# Design review: an antibody Fv against N-(5'-phosphoribosyl)anthranilate isomerase

The target is N-(5'-phosphoribosyl)anthranilate isomerase from Eubacteriales.

Target sequence: MNGNRFRNGSVQAPKVKICGITSEREIEFINELEINYVGFVFAKSRRQVSVHHAVKLRKALRGDIMAVGVFTEADPSEINKVAEICGIDIIQLHCSGDTGQGQFSLPVWKAVRVKDNKEELIKALDGPYDAFVLDTYVKDKTGGTGVAFNWHLARGLSEERKIVLAGGLTADNVAEAIRIVRPQVVDVSTGVEGTCGKDEKKVKAFLHAARHI

Starting Fv, numbered sequentially along each chain: VH: EVQLQESGPSLVKPSQTLSLTCSVTGDDIVVYFWSWIRKFPGNKLEYMGYISYDENSYYHPSLKSRISITRDTSKNQYYLQLNSVTTEDTATYYCASAAGYVWGAGTTVTVSS VL: DIVLTQSPATLSVTPGDSVSLSCRASQSANTPIHWYQQKSHESPRLLIKYASRRASGIPSRFSGSGSGTDFTLSINSVETEDFGMYFCQQFYKRLFTFGGGTKLEIK

The two are predicted to dock like this:
Amino acid sequence: MNGNRFRNGSVQAPKVKICGITSEREIEFINELEINYVGFVFAKSRRQVSVHHAVKLRKALRGDIMAVGVFTEADPSEINKVAEICGIDIIQLHCSGDTGQGQFSLPVWKAVRVKDNKEELIKALDGPYDAFVLDTYVKDKTGGTGVAFNWHLARGLSEERKIVLAGGLTADNVAEAIRIVRPQVVDVSTGVEGTCGKDEKKVKAFLHAARHI
Amino acid sequence: EVQLQESGPSLVKPSQTLSLTCSVTGDDIVVYFWSWIRKFPGNKLEYMGYISYDENSYYHPSLKSRISITRDTSKNQYYLQLNSVTTEDTATYYCASAAGYVWGAGTTVTVSS
Amino acid sequence: DIVLTQSPATLSVTPGDSVSLSCRASQSANTPIHWYQQKSHESPRLLIKYASRRASGIPSRFSGSGSGTDFTLSINSVETEDFGMYFCQQFYKRLFTFGGGTKLEIK
Repeated sequence: MNGNRFRNGSVQAPKVKICGITSEREIEFINELEINYVGFVFAKSRRQVSVHHAVKLRKALRGDIMAVGVFTEADPSEINKVAEICGIDIIQLHCSGDTGQGQFSLPVWKAVRVKDNKEELIKALDGPYDAFVLDTYVKDKTGGTGVAFNWHLARGLSEERKIVLAGGLTADNVAEAIRIVRPQVVDVSTGVEGTCGKDEKKVKAFLHAARHI
Repeated sequence: EVQLQESGPSLVKPSQTLSLTCSVTGDDIVVYFWSWIRKFPGNKLEYMGYISYDENSYYHPSLKSRISITRDTSKNQYYLQLNSVTTEDTATYYCASAAGYVWGAGTTVTVSS
Repeated sequence: DIVLTQSPATLSVTPGDSVSLSCRASQSANTPIHWYQQKSHESPRLLIKYASRRASGIPSRFSGSGSGTDFTLSINSVETEDFGMYFCQQFYKRLFTFGGGTKLEIK
């Protein structure tokens, strides 16, 4: 029984991931909250962290919070090396092809960009991955629209696959997303950001919404 | 601002169950994990355990067989039950947020016949 | 399991003295040490988080240092309001562990 055991009417909520952590100040308030995963982004983005900085952040992170390393197209041996140095627990992989199961020393979460075709989505949820991160197709890296994908495309998928739901989540929409998708994990980044990285009040509002479904 | 308040008996007889309530105001109990901590007469602190948002509880191994931490989200409260108490359980009991960044005022419980 | 050993058990000082309190972990846990103060008739309060960062509202005479297994709380020029118990704390394997405490008392 490894999927979400609860349906509508249950008090059991999905686990929560806060992605794109870049500062010790963010780690400090995360340590006070009931957060399950933290994402460190090694790929090029405005939230990218260096290996050296990630090591410092990981050491400050509460020991029961799992560190997810977010990578794009890179040599698996380089990814494994960064993950070992930084104390990463899970590799989240954003690549266009299959990399192959035996090349990684850690569990792998495969990112899947959700368009508008359920058959393509179901087919993309294949391969030797420990979870699938469903993310909205993003043209604009500034995140200008905040539009989530049609969650009804992902209805029922969590019954046979571990689903990490991402893409445009906020405190205002996460309860609806959970009710439709029933993911094991919800993953938020920009939806809980303020002017200087992650905003504690927005993170708390997100947790409240995700846990009162 | 989060505030915590313990309530329950001040005197419990040996072999009985100690039951305490922590009432939380100023924040929702589902966003933090919540702890019970006690201070013995010799000024020693013991972390007893905590309850997670999903109602899973985690206990100090020495107490595992006789401790229970539960919650009621509709009342924004969480609870301690400690079974089969002895005089060695005489302590001041605190509820606390997470690691202990916010503490209740504490309630002194004496276990005596 | 982690055992936190604080020394000395009691430290008798005159106001104005500068003091250091020791906390030694039985093994490195890769997690930070926090320091708490408990005055008579009060609940514990957080003084220092992450070995060296003062909590909000804590006077600058309190400072923390150390890493690995050896940690120190320093109080420059002890004031009469500083007397009481001091505890170190560390999170390990889903539980928090407290040190045995140091009592700071007037000489």

All structures and outcomes here are computed predictions, and none has been tested by experiment.

## The VH loops CDR-H1 and CDR-H3

Predicted affinity following VH D27→Q turns out lower. The change replaces a CDR-H1 carboxylate with a longer, neutral amide. Neither the starting Fv nor this variant is placed reliably on the target, so contacts cannot explain the loss. The starting Fv remains the parent sequence.

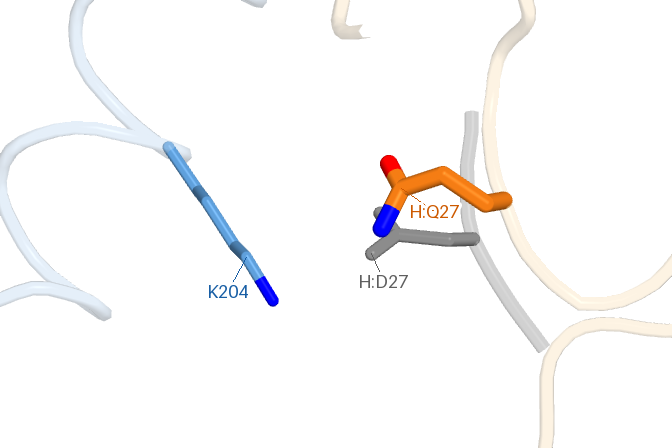
VH D27→Q is shown with target K204, with the old side chain in gray, the new one in orange and the target in blue. Dashes in these pictures mark polar contacts in a single prediction; some don't hold up in repeat predictions, and the text doesn't count them.

With VH A98→I introduced, the modelled affinity for the target falls. This puts a larger, branched side chain into CDR-H3, but the binding mode is uncertain before and after, which leaves the cause open. VH A98 stays.

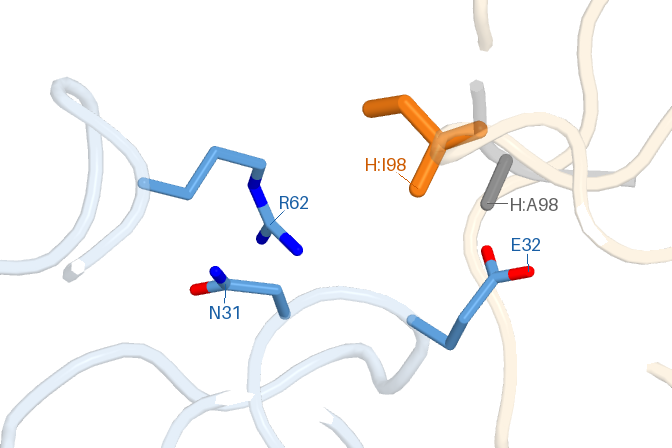
VH A98→I is shown with target N31, E32 and R62.

VH D28→N, when placed in the parent sequence, shifts predicted binding unfavorably. Asparagine keeps roughly the shape of this CDR-H1 aspartate and removes its charge. Again there is no dependable complex in which to trace the effect, and the change is dropped.

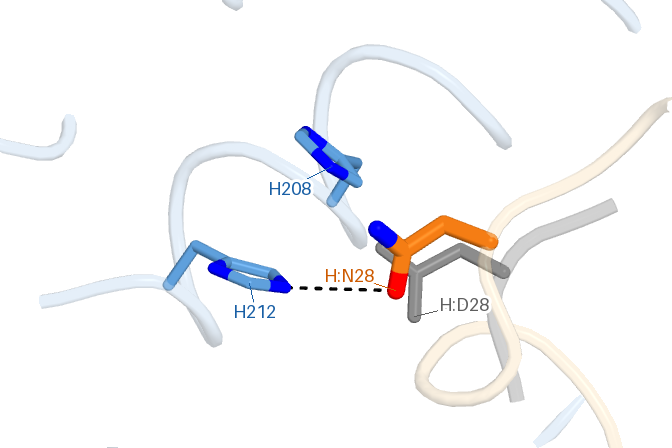
VH D28→N is shown with target H208 and H212.

Bearing VH F33→G, the Fv is predicted to bind far more strongly. It now takes up a well-defined position on the target, although the new CDR-H1 glycine only grazes target E34. The gain is therefore probably indirect: the phenyl ring may have obstructed the approach, or glycine may let the loop adopt a shape that brings its neighbors into contact. This variant becomes the parent sequence.

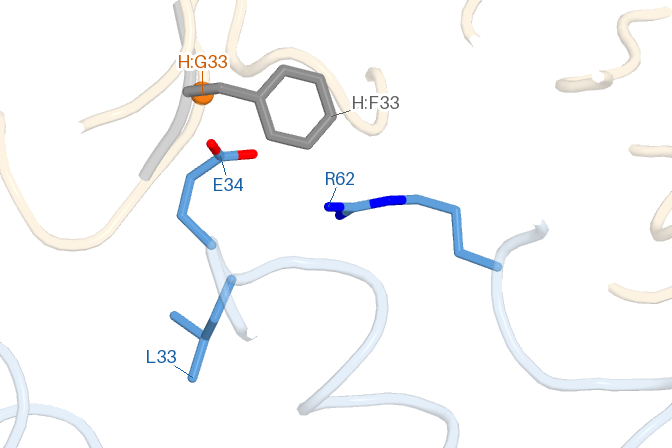
VH F33→G is shown with target L33, E34 and R62.

## CDR-H1 and CDR-L1 at target R211 and A60

Computed affinity following the paired changes VH V30→I and VL P32→N turns out much higher. VH I30 does what the valine did, packing against target R211 and H212 and making a backbone hydrogen bond with R211. The visible difference is in CDR-L1, where proline only brushed target A60 and asparagine now hydrogen-bonds to its backbone.

Nearby, VL T31 gains hydrogen bonds to the backbone of target K59, and VL Y50 settles against target A60. Packing is lost between VH D28 and target H212, and between VL R94 and target D64. The pattern suggests that a small polar residue suits this stretch of target backbone better than proline, which cannot donate a hydrogen bond. Neither change is tested alone, however, so the credit belongs to the pair. Both enter the parent sequence.

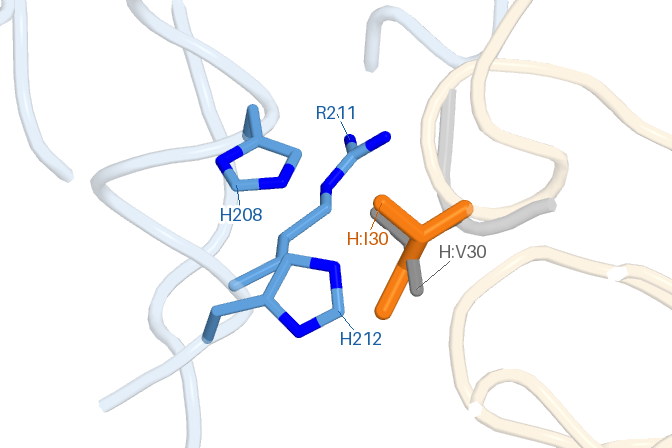
VH V30→I is shown with target H208, R211 and H212.

## The VH residues around target E34

With VH Y53→E introduced, predicted affinity falls sharply. In the parent sequence, this CDR-H2 tyrosine lies against target E34 and R211 and makes a backbone hydrogen bond with E34. The variant has no reliable binding mode. Glutamate could in principle pair with the arginine, but losing the ring and bringing a negative charge toward target E34 probably cost more. VH Y53 is kept.

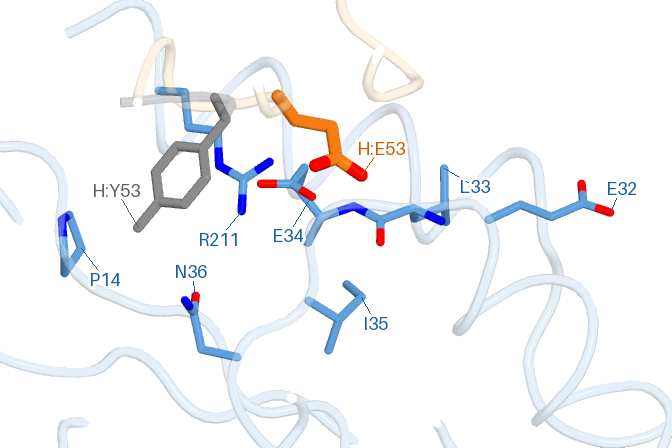
VH Y53→E is overlaid on the parent's pose, with target residues including E34, N36 and R211.

VH Y32→E and VH G33→Y, placed together in the parent sequence, shift modelled binding very unfavorably. VH Y32 had rested against target E32 and L33 and hydrogen-bonded to target K204, while VH G33 lightly touched target E34. With both replaced, the Fv can no longer be positioned with confidence. One change trades a ring for an acid beside target E32, and the other restores aromatic bulk where removing it had helped. Either could be responsible, and neither is carried forward.

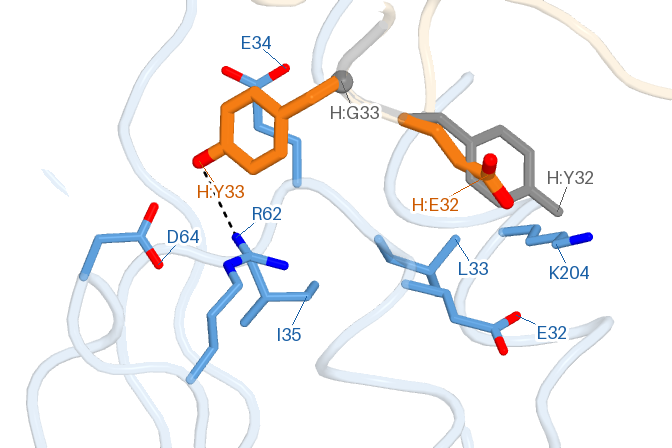
VH Y32→E and VH G33→Y are shown with target residues including E32, L33, E34 and K204.

## CDR-L1 along target K59 to R62

Bearing VL T31→A, the Fv is expected to bind with about the same strength. Threonine had hydrogen-bonded to the backbone of target K59 through both its main chain and its side chain, whereas alanine hardly reaches that residue. VL R94 also comes close to the similarly charged target R62. Since all this costs little, the threonine's bonds appear dispensable. With no clear gain, the parent sequence keeps VL T31.

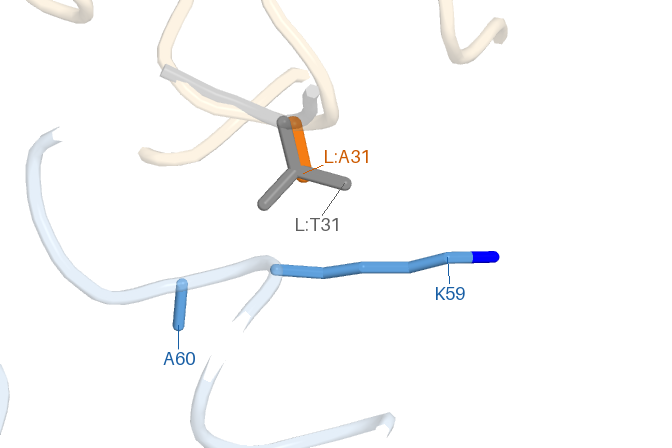
VL T31→A is shown with target K59 and A60.

Predicted affinity following VL N32→F turns out far lower. The ring spreads across target K59, A60, L61 and R62, but cannot make the asparagine's hydrogen bond to the A60 backbone. Target K59 also loses its packing with VL N30 and its hydrogen bonds with VL T31, while VH D28 regains packing against target H212.

Because the threonine's bonds were expendable in the previous variant, the likelier causes are the missing asparagine bond and a bulky ring disturbing the loop. Touching more of the target does not compensate, and VL N32 stays.

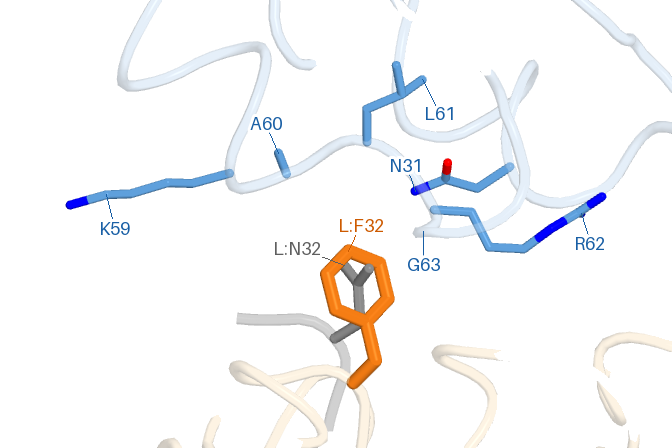
VL N32→F is shown with target N31 and the stretch from K59 to G63.

## CDR-H1 and CDR-H2 between target E34 and the C-terminal helix

With VH V31→E and VH D54→Y introduced, computed affinity drops steeply. VH V31 had nestled against target L33 and L207, its backbone hydrogen-bonded to that of target E34, while VH D54 made only glancing contact with target N2. The variant has no trustworthy placement. A carboxylate against two leucines is a plausible cause, but its effect cannot be separated from that of the new tyrosine. Both changes are discarded.

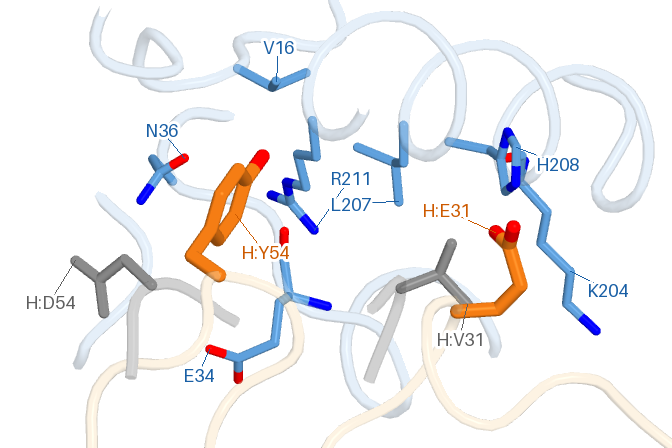
VH V31→E and VH D54→Y are overlaid on the parent's pose, with target residues including E34, K204, L207 and R211.

VH Y53→D, when placed in the parent sequence, greatly weakens predicted binding. As with glutamate, the ring that lay against target E34 and R211 is gone and the binding mode becomes uncertain. Acids of two lengths fare alike, which points to charge, lost aromatic packing or both. The tyrosine remains.

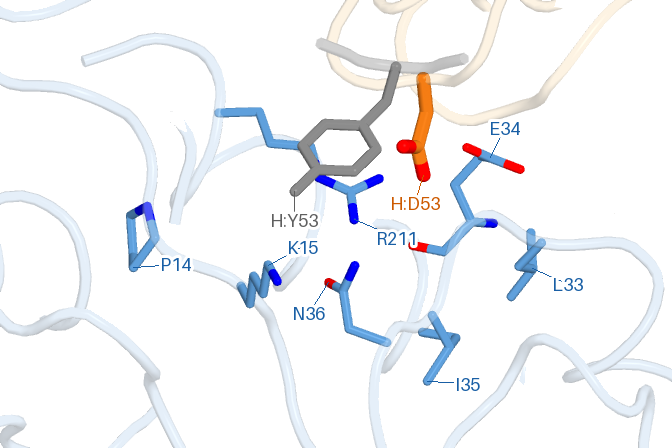
VH Y53→D is overlaid on the parent's pose, with target residues including E34, N36 and R211.

Bearing VH D28→F, the Fv binds with essentially unchanged predicted strength. Aspartate had hydrogen-bonded to target H208 and H212 and packed against H208, and phenylalanine keeps only the packing. Meanwhile VH V31 exchanges its contact with target L33 for one with target H208. A ring against histidine may offset the lost bonds. Asparagine offers no such ring, although its earlier loss came in a different parent sequence. VH D28 is retained.

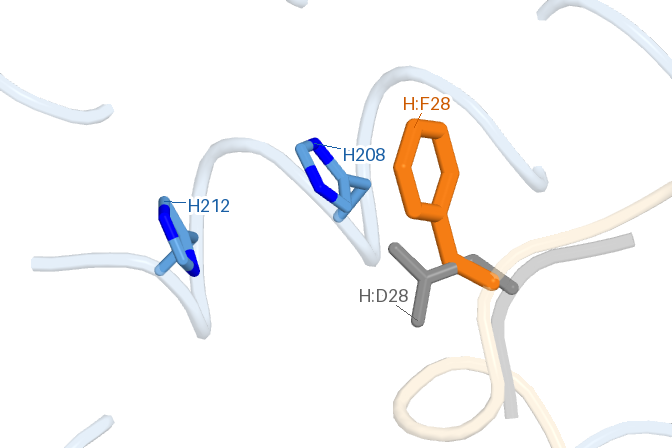
VH D28→F is shown with target H208 and H212.

Modelled affinity following VH V31→I turns out about the same. Isoleucine preserves the packing against target L33 and L207 and the backbone bond with target E34, and also reaches target K204 and H208. The site seems to have room for another carbon without rewarding it, so the parent sequence keeps valine.

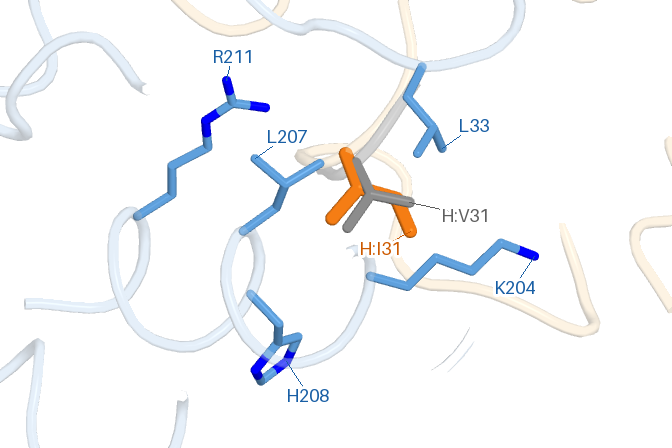
VH V31→I is shown with target L33, K204, L207, H208 and R211.

## The VL loops CDR-L3 and CDR-L2

With VL F91→E introduced, expected affinity falls a long way. The CDR-L3 phenylalanine had only skimmed target N31 and R62, and glutamate packs against R62 without forming a salt bridge. The larger differences lie elsewhere. VH Y50 and VH Y53 lose their hydrogen bonds to target E34, although VH G33 gains one through its backbone, and VL T31 loses its main-chain bond with target K59. The ring may therefore support the arrangement of VH and VL more than it grips the target. VL F91 stays.

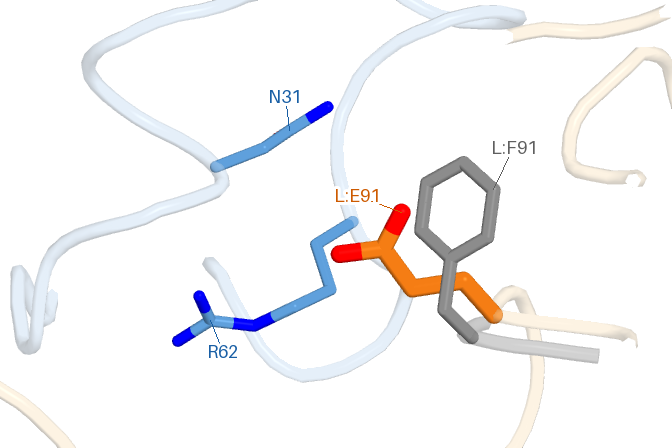
VL F91→E is shown with target N31 and R62.

VL R53→T, when placed in the parent sequence, leaves predicted binding about where it was. The CDR-L2 arginine had formed salt bridges with target E24 and E28. Threonine makes no lasting contact, while VL F96 gains packing against target R62. That packing may compensate, or the bridges may be worth little once the cost of taking charges out of water is paid. The change is not adopted.

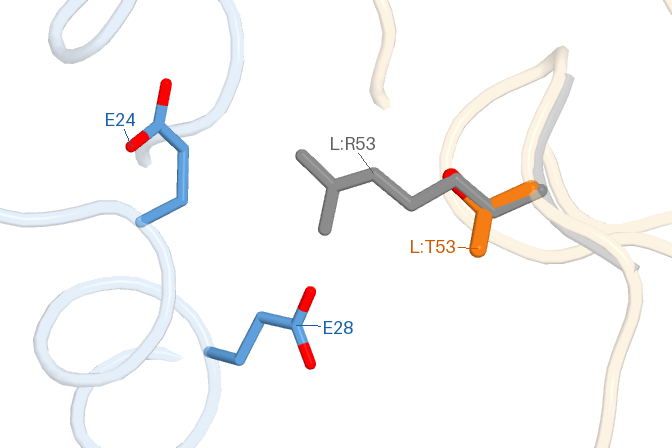
VL R53→T is shown with target E24 and E28.

## The interface as a whole

The best design carries VH F33→G, VH V30→I and VL P32→N. It has a confidently modelled interface and is predicted to bind far more strongly than the starting Fv.

Final sequence: VH: EVQLQESGPSLVKPSQTLSLTCSVTGDDIIVYGWSWIRKFPGNKLEYMGYISYDENSYYHPSLKSRISITRDTSKNQYYLQLNSVTTEDTATYYCASAAGYVWGAGTTVTVSS VL: DIVLTQSPATLSVTPGDSVSLSCRASQSANTNIHWYQQKSHESPRLLIKYASRRASGIPSRFSGSGSGTDFTLSINSVETEDFGMYFCQQFYKRLFTFGGGTKLEIK

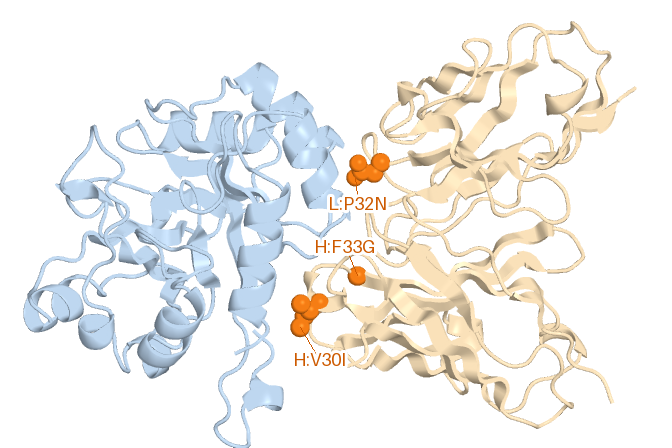
The final complex is shown with the target in pale blue, the Fv in pale orange and the side chains that differ from the start as orange spheres.

On the VH side, the predictions favor aliphatic and aromatic side chains against target E32 to E34 and K204 to H212. VH I30 lies against target R211 and H212, and either valine or isoleucine at VH 31 suits target L33 and L207. Tyrosines at VH 32, 50, 53 and 101 supply packing and hydrogen bonds around the target's acidic E32 and E34. Glycine at VH 33 is the one large gain traced to a single change.

On the VL side, the predictions favor hydrogen bonds to the target backbone between K59 and D64. VL 32 is best served by a small polar residue such as asparagine, which bonds to target A60. VL Y92 pairs its backbone with target G63 and D64, and VL R94 forms a salt bridge with D64, though neither position is varied. Phenylalanine is favored at VL 91 despite its slight contact. VL 31, VL 53 and VH 28 each tolerate a change that removes their polar contacts.

The predictions argue against bulky rings at VH 33 and VL 32, and against acids at VH 53 and VL 91. Acids at VH 31 and VH 32 are also suspect, though seen only in paired changes. Aspartate is favored over the amides tried at VH 27 and VH 28, where in the final model it engages target K204 and the target's H208 and H212, respectively.